Researcher: The target is a cyclophilin-like fold protein from an uncultured Cohaesibacter species.

Target sequence: MANETRITLTVRDAVINAVLDDSSTSGDLLSRLPLTLDLQGYEFDFCGVMPVALAYDESEATVGWKDGDIAFGPGANWFTILYGGQEQSGSSGPLVKFGRITDPLSRLDQLPRSISVTINRAD

Starting binder: MSENLTPAERVLEALEELEDAIEEAREAAGDFIRTHGLEDTVDEDQVDGELAIAKFHVRLAYNKLKAAQ

Co-folded model of the target and the binder:
């Protein structure tokens, strides 16, 4: 079974639960927590530029996503939470998907368009 | 392809051209920053990241229109 690490995404007083997989990208992000990112909301995602590049295996950069995916944009150091649009995602990317939201995705729909998200371990 | 594009094909072609233009802008911005010594004045990673984000969302618009055909 894959090992998953629980994290939280805190936006003001909202705490959204998520998990990261056991990839090198996940390990790199975990080593940098707590991390605060400024994200903009779009129809299907909240995304923003990261202050640093994350490690990744080239073979894990693939097109498409599932709703709830947490991903990193290789080559340009950007982070995204993809909360919709999976049916139309097939040619989009490539992105490194290394985590997922575990709370209902409607919680992301209710956030303001500009957010400051603090990412931390949940343990 | 035919010598006349349908309205949908024109939009899809324009979106592909926009993606290409964004990629050219990413390369040009990097070159400009380096050749003019602006590394301490301009956050190159922020500029490049914003252009990559823009390109990603252009592709989403493309996909939405492509799926409607």
């Amino acid at each position: 079974m894959a090992n998953e690490t629980r994290i939280t995404l805190t936006v003001r007083d909202a705490v959204i639960n998520a998990v990261l997989d056991d990839s090198s990208t996940s390990g790199d992000l975990l080593s940098r927590l707590p991390l605060t990112l400024d994200l903009q909301g779009y129809e299907f995602d909240f995304c923003g530029v990261m202050p640093v590049a994350l490690a990744y295996d080239e073979s894990e950069a693939t097109v498409g996503w599932k709703d709830g995916d947490i991903a990193f944009g290789p080559g340009a150091n950007w982070f995204t939470i993809l909360y919709g649009g999976q049916e139309q995602s097939g040619s989009s990317g490539p992105l490194v998907k290394f985590g997922r939201i575990t709370d209902p995705l409607s919680r992301l729909d209710q956030l303001p368009r500009s957010i400051s998200v603090t990412i931390n371990r949940a343990d | 392809m035919s010598e006349n594009l349908t309205p949908a094909e024109r939009v899809l072609e324009a979106l592909e051209e926009l993606e290409d233009a964004i990629e050219e802008a990413r390369e040009a911005a990097g070159d400009f920053i380096r050749t003019h010594g602006l590394e301490d004045t301009v956050d190159e990673d922020q500029v490049d990241g914003e252009l990559a984000i823009a390109k990603f969302h252009v592709r989403l618009a493309y996909n939405k229109l492509k799926a409607a055909q």

Modeller: All structures and binding effects here are computed rather than measured, and may be mistaken.

Researcher: The first trial is D to N at position 45, in the binder's second helix. The aspartate only grazes the target's V49 and N77.

Modeller: The edit is predicted to be helpful, and this design becomes the template. The asparagine hydrogen-bonds to the target's N77 and M50 backbone, probably because an amide can donate hydrogen bonds where a carboxylate cannot. Binder R26 also gains one to the backbone of target G75.

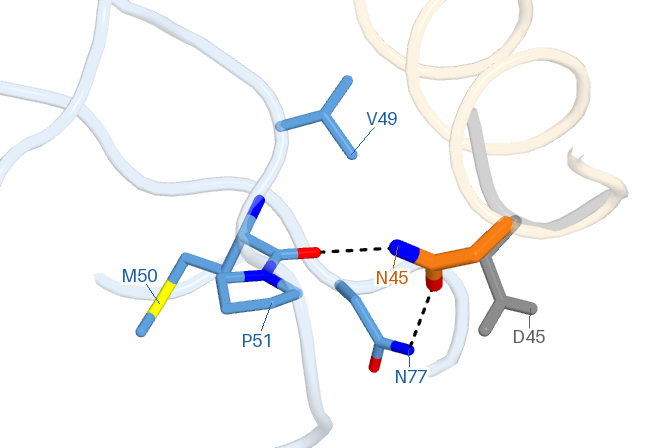
D to N at position 45 near V49, M50, P51 and N77, with the old side chain gray, the new one orange and target residues blue. Dashes in these pictures mark polar contacts in a single prediction; some don't hold up in repeat predictions, and the text doesn't count them.

Researcher: What about D to N at position 48, where the aspartate brushes the target's G75 and A76?

Modeller: It is predicted to be harmless, with no real gain, so the template stays. The asparagine rests against A76 and hydrogen-bonds to the G75 backbone, but binder R26 loses its own bond there. The two may cancel.

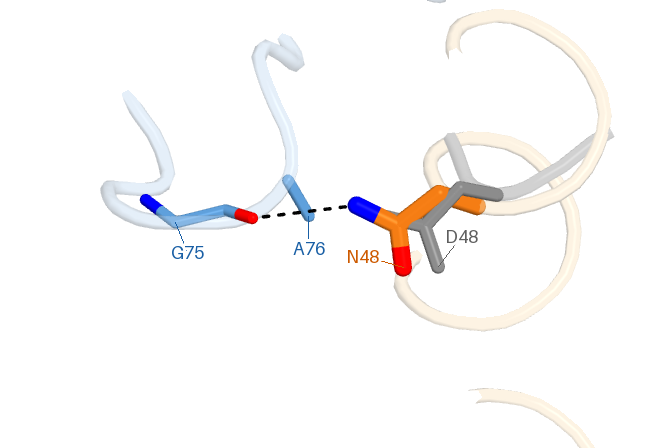
D to N at position 48, beside target G75 and A76.

Researcher: Next is F to M at position 56. The ring sits against the target's W65, W78, L82, S92 and L95.

Modeller: The modelled interface deteriorates sharply. Methionine keeps only the tryptophan contacts, which suggests that a slim, flexible chain cannot fill this largely hydrophobic pocket as the ring does.

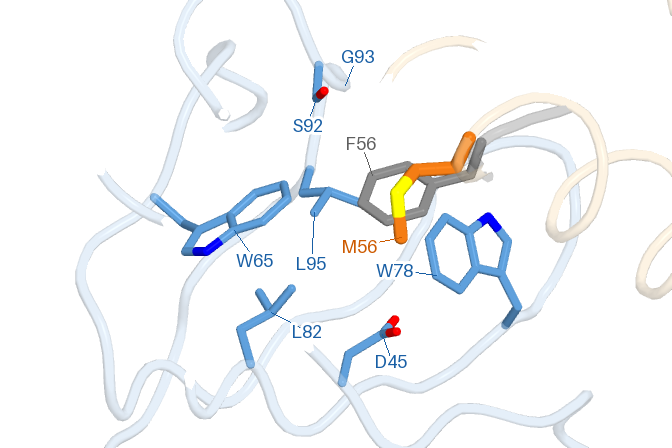
F to M at position 56, among target W65, W78, L82, S92 and L95.

Researcher: And E to Q at position 50? The glutamate lies against the target's V49.

Modeller: The prediction is essentially unchanged, and the edit is not kept. Glutamine makes the same contact, so the charge seems to matter little.

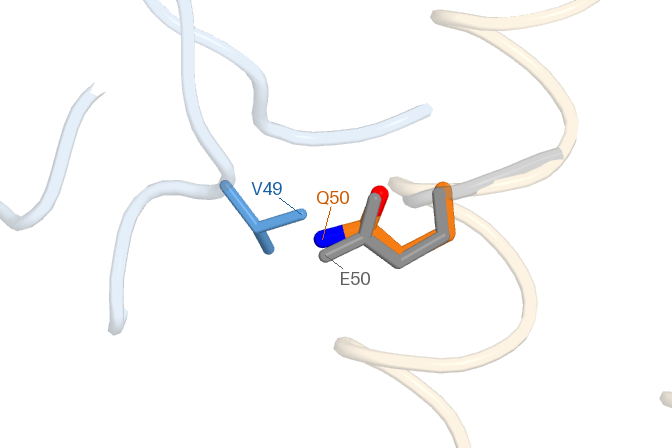
E to Q at position 50, beside target V49.

Researcher: This trial combines A to V at position 52, F to M at position 56 and L to H at position 60. The alanine skims the target's A76 and W78, the phenylalanine fills its pocket, and the leucine touches target W65.

Modeller: It comes out far behind in the prediction, with no reliable placement of the binder. The methionine is costly alone and may be explanation enough; the other edits cannot be judged separately.

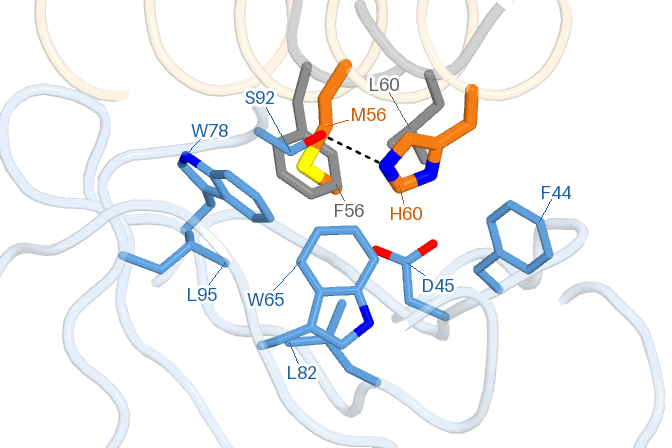
F to M at position 56 and L to H at position 60, near target F44, W65 and W78.

Researcher: Now R to N at position 26, F to Y at position 56 and K to W at position 64. The arginine, in the first helix, bonds to target G75, the phenylalanine occupies the pocket, and the lysine forms a salt bridge with target E43.

Modeller: Together they are predicted to be very harmful, and the binding position becomes uncertain. Burying a hydroxyl or removing the salt bridge could be responsible, but neither is isolated.

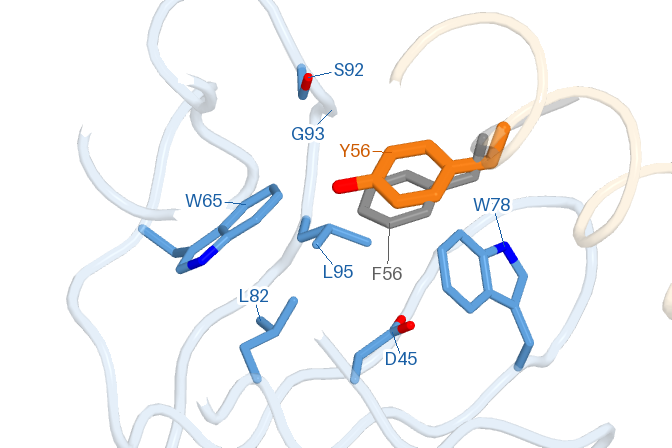
F to Y at position 56, near target W65, W78, L82 and L95.

Researcher: What about D to N at position 48, E to Q at position 50 and L to Y at position 60? The old residues meet the target at G75 and A76, at V49, and at W65, respectively.

Modeller: The modelled interface improves, and all three edits enter the template. Y60 reaches the target's F44, G85 and Q88 as well as W65, while binder F56 and H57 also gain contact with F44. The amides behave as before, and R26 again loses its bond. Since each amide alone changes little, the tyrosine's broad ring is the likeliest contributor, though it is not tried alone.

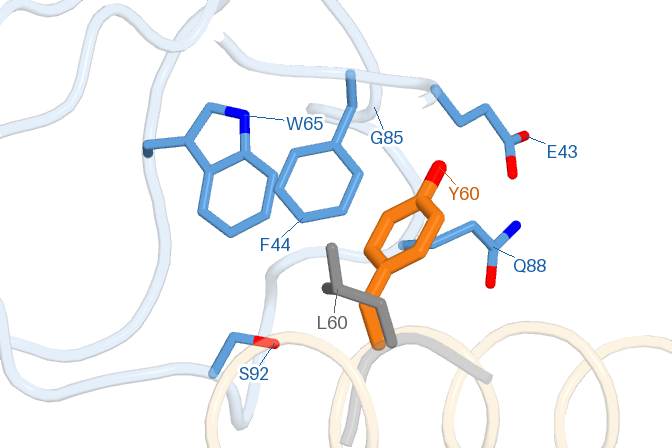
L to Y at position 60, among target F44, W65, G85 and Q88.

Researcher: Next, H to R at position 57. The histidine leans on the target's Y42 and F44 and hydrogen-bonds to target D45.

Modeller: That comes out behind in the prediction. Arginine forms a salt bridge with D45 and bonds to the target's Q40 backbone, but loses F44, as does binder F56. The compact ring probably suits this aromatic patch better than a long charged chain.

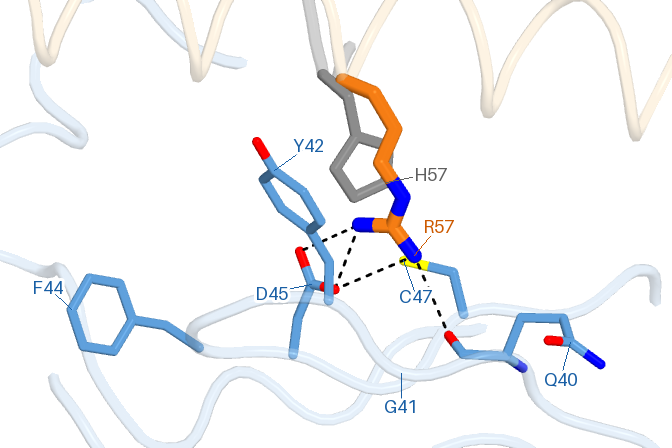
H to R at position 57, near target Q40, Y42, F44 and D45.

Researcher: Then come R to Q at position 26, R to K at position 59 and K to H at position 64. On the target, binder R26 now just brushes G75 and A76, R59 lies along S91 and S92, and K64 meets E43 and Q88.

Modeller: The modelled interface deteriorates badly. The glutamine makes no lasting contact, the new lysine hardly reaches S91, and the histidine keeps Q88 without the E43 salt bridge. Binder N63 also loses Q88. The cost may be shared among the edits.

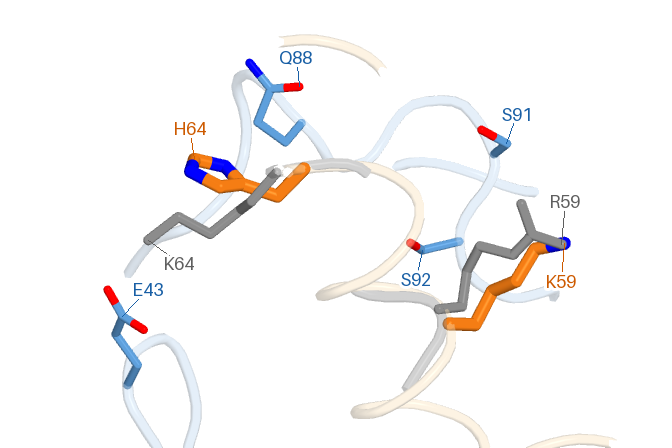
K to H at position 64 and R to K at position 59, near target E43, Q88, S91 and S92.

Researcher: How does I to D at position 53 fare? The isoleucine covers the target's C47, G48 and W78.

Modeller: It is predicted to be very harmful, leaving no dependable pose. A carboxylate on this nonpolar patch would probably have to shed water with little in return.

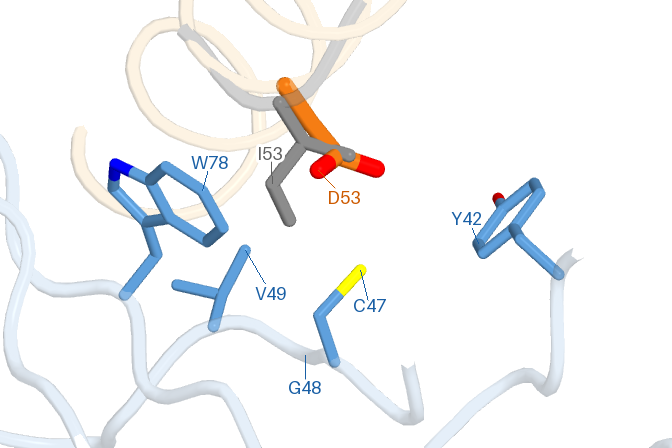
I to D at position 53, overlaid on the template's pose near target C47, G48 and W78.

Researcher: And L to R at position 65? The binder's leucine has no consistent contact with the target.

Modeller: The design comes out ahead in the prediction and becomes the template. The arginine has no consistent contact either, so the contacts do not explain the gain.

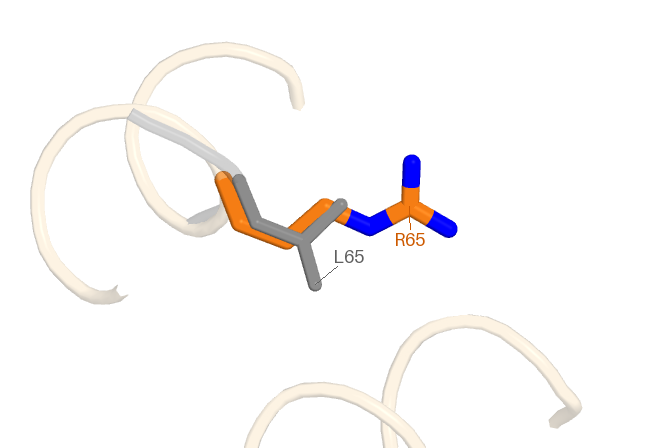
L to R at position 65, with no target residue close enough to draw.

Researcher: Now Q to E at position 46, where the glutamine rests on the target's V49.

Modeller: The modelled interface holds level, and the template stays. Glutamate keeps the contact, so this spot also seems indifferent to the charge.

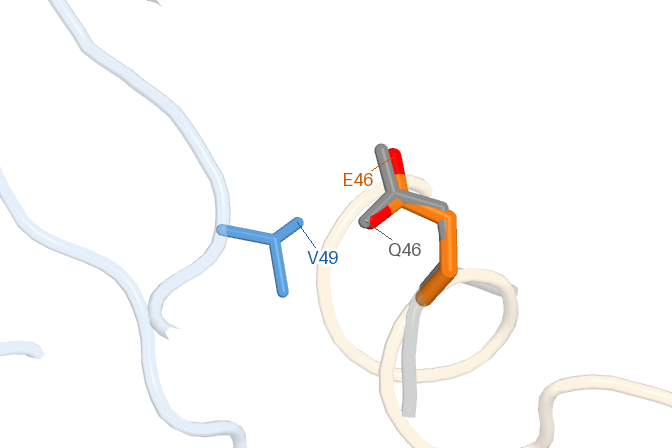
Q to E at position 46, beside target V49.

Researcher: What about N to L at position 45? The asparagine bonds to the target's N77 and M50 backbone.

Modeller: The edit is predicted to be harmful. Leucine only grazes the target's V49, P51 and N77. Like the original aspartate, it cannot donate a side-chain hydrogen bond, which this position appears to need.

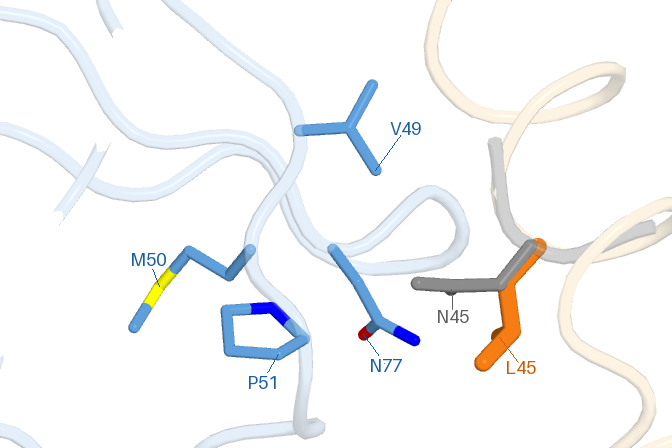
N to L at position 45, near target V49, M50, P51 and N77.

Researcher: This trial has N to R at position 48, F to W at position 56 and A to H at position 67. The asparagine engages target G75 and A76, the phenylalanine is in its pocket, and the alanine skims target Q88.

Modeller: It falls far behind in the prediction. The arginine loses the G75 bond, the tryptophan misses L82, and the histidine finds no stable partner. Binder N63 also lets go of Q88. Tryptophan may be too bulky, but the edits cannot be separated.

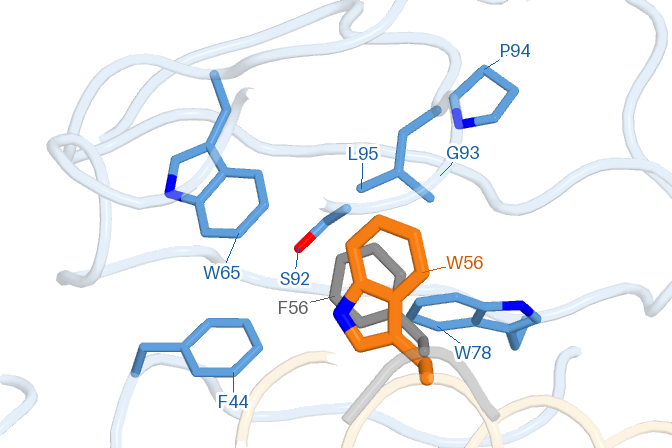
F to W at position 56, among target F44, W65, W78 and L95.

Researcher: Next are Q to I at position 50, I to L at position 53 and F to V at position 56. The old residues contact the target's V49, the patch around C47, and the pocket, respectively.

Modeller: The modelled interface deteriorates greatly, with no trustworthy pose. All three replacements are hydrophobic, so shape probably matters too. Valine may leave the pocket underfilled, though it is not tried alone.

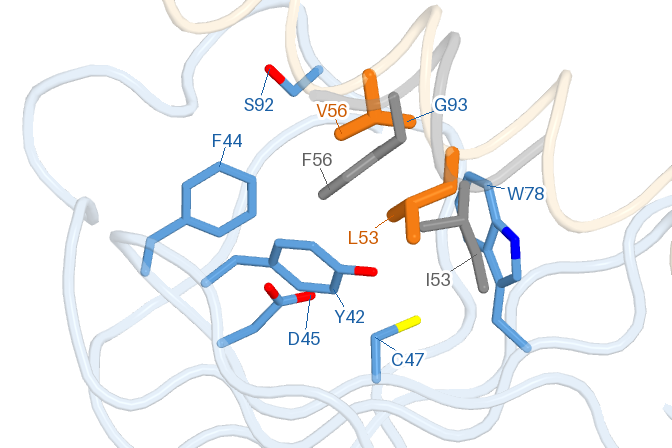
F to V at position 56 and I to L at position 53, near target F44, C47 and W78.

Researcher: And N to V at position 48, A to K at position 52 and F to N at position 56? These residues currently meet target G75 and A76, the edge of A76 and W78, and the pocket.

Modeller: The set is predicted to be very harmful, and the binder has no settled position. Polar groups near the target's tryptophans are a plausible cause, but no single edit can be blamed.

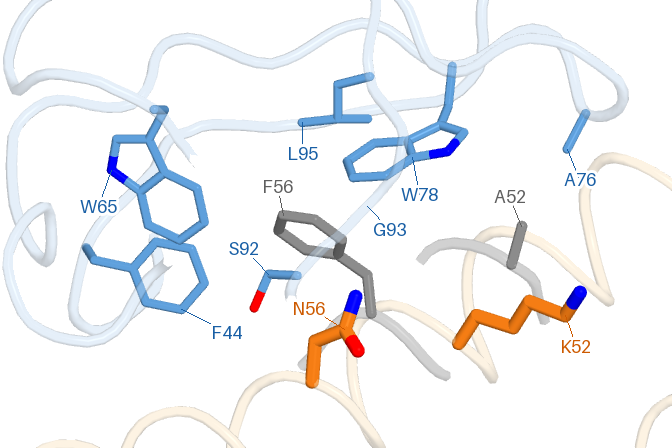
F to N at position 56 and A to K at position 52, overlaid on the template's pose near target W65, A76 and W78.

Researcher: What does K to H at position 64 do alone? The lysine pairs with target E43 and touches Q88.

Modeller: It comes out far behind in the prediction. Histidine keeps Q88 but loses E43, probably because it is shorter and mostly uncharged. Binder N48, F56 and R59 also shed contacts. This edit could account for the earlier setback that includes it.

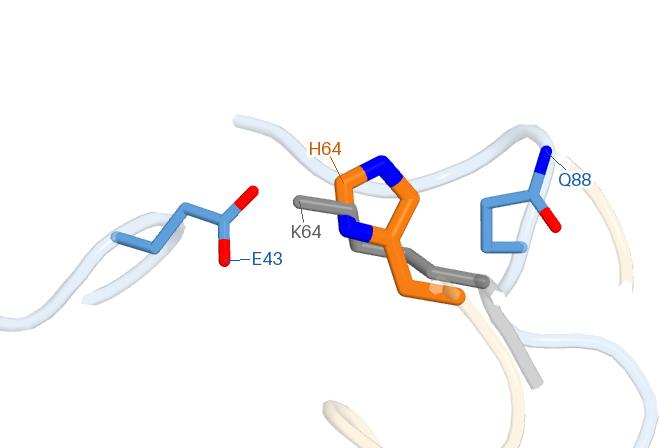
K to H at position 64, near target E43 and Q88.

Researcher: And K to Y at position 64, replacing that same partner of E43 and Q88?

Modeller: The modelled interface deteriorates, though less than with histidine. Tyrosine also keeps only Q88, which again points to the value of the salt bridge.

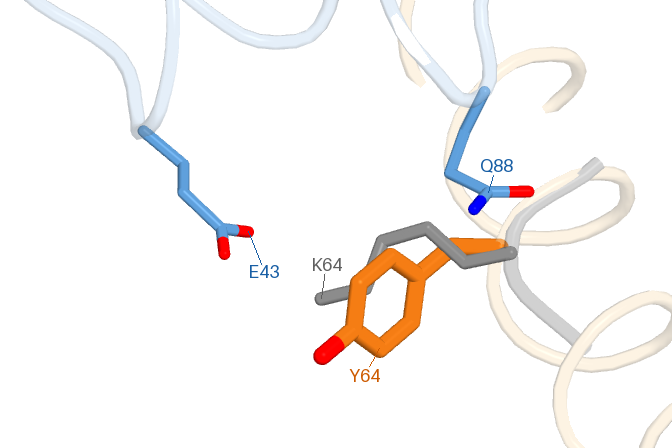
K to Y at position 64, near target E43 and Q88.

Researcher: Which design is best overall?

Modeller: The template carrying N45, N48, Q50, Y60 and R65. It comes out far ahead of the start in the prediction, and its interface is modelled with confidence.

Final binder: MSENLTPAERVLEALEELEDAIEEAREAAGDFIRTHGLEDTVDENQVNGQLAIAKFHVRYAYNKRKAAQ

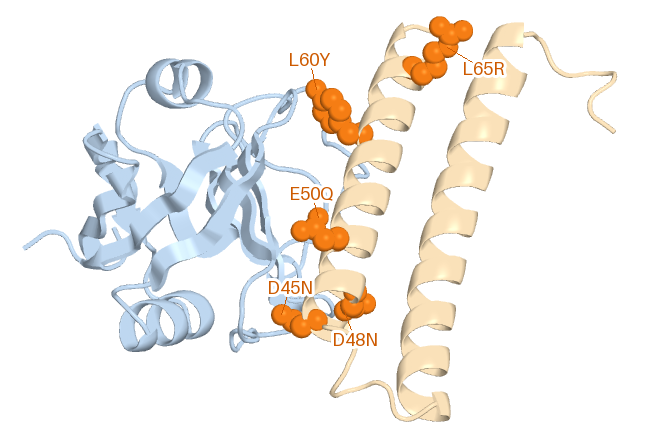
The final complex, with the target pale blue, the binder pale orange and the changed side chains as orange spheres.

Researcher: What does this target want from a binder?

Modeller: The predictions favor a helix with a hydrophobic centre: phenylalanine at 56 in the pocket around target W65, W78, L82 and L95, and isoleucine at 53 over C47 and W78. Histidine at 57 and probably tyrosine at 60 extend this packing onto target F44.

At either end, they favor matched polar groups: asparagine at 45 for target M50 and N77, and lysine at 64 for target E43. Binder R59 and N63 contact the target loop from Q88 to S92, though neither is changed alone. Positions 46, 48 and 50 accept an acid or its amide, and arginine at 65 is favored for unclear reasons.

They argue against an acid at 53, leucine at 45, arginine at 57, losing the positive charge at 64, and replacing F56, which no design tried here tolerates.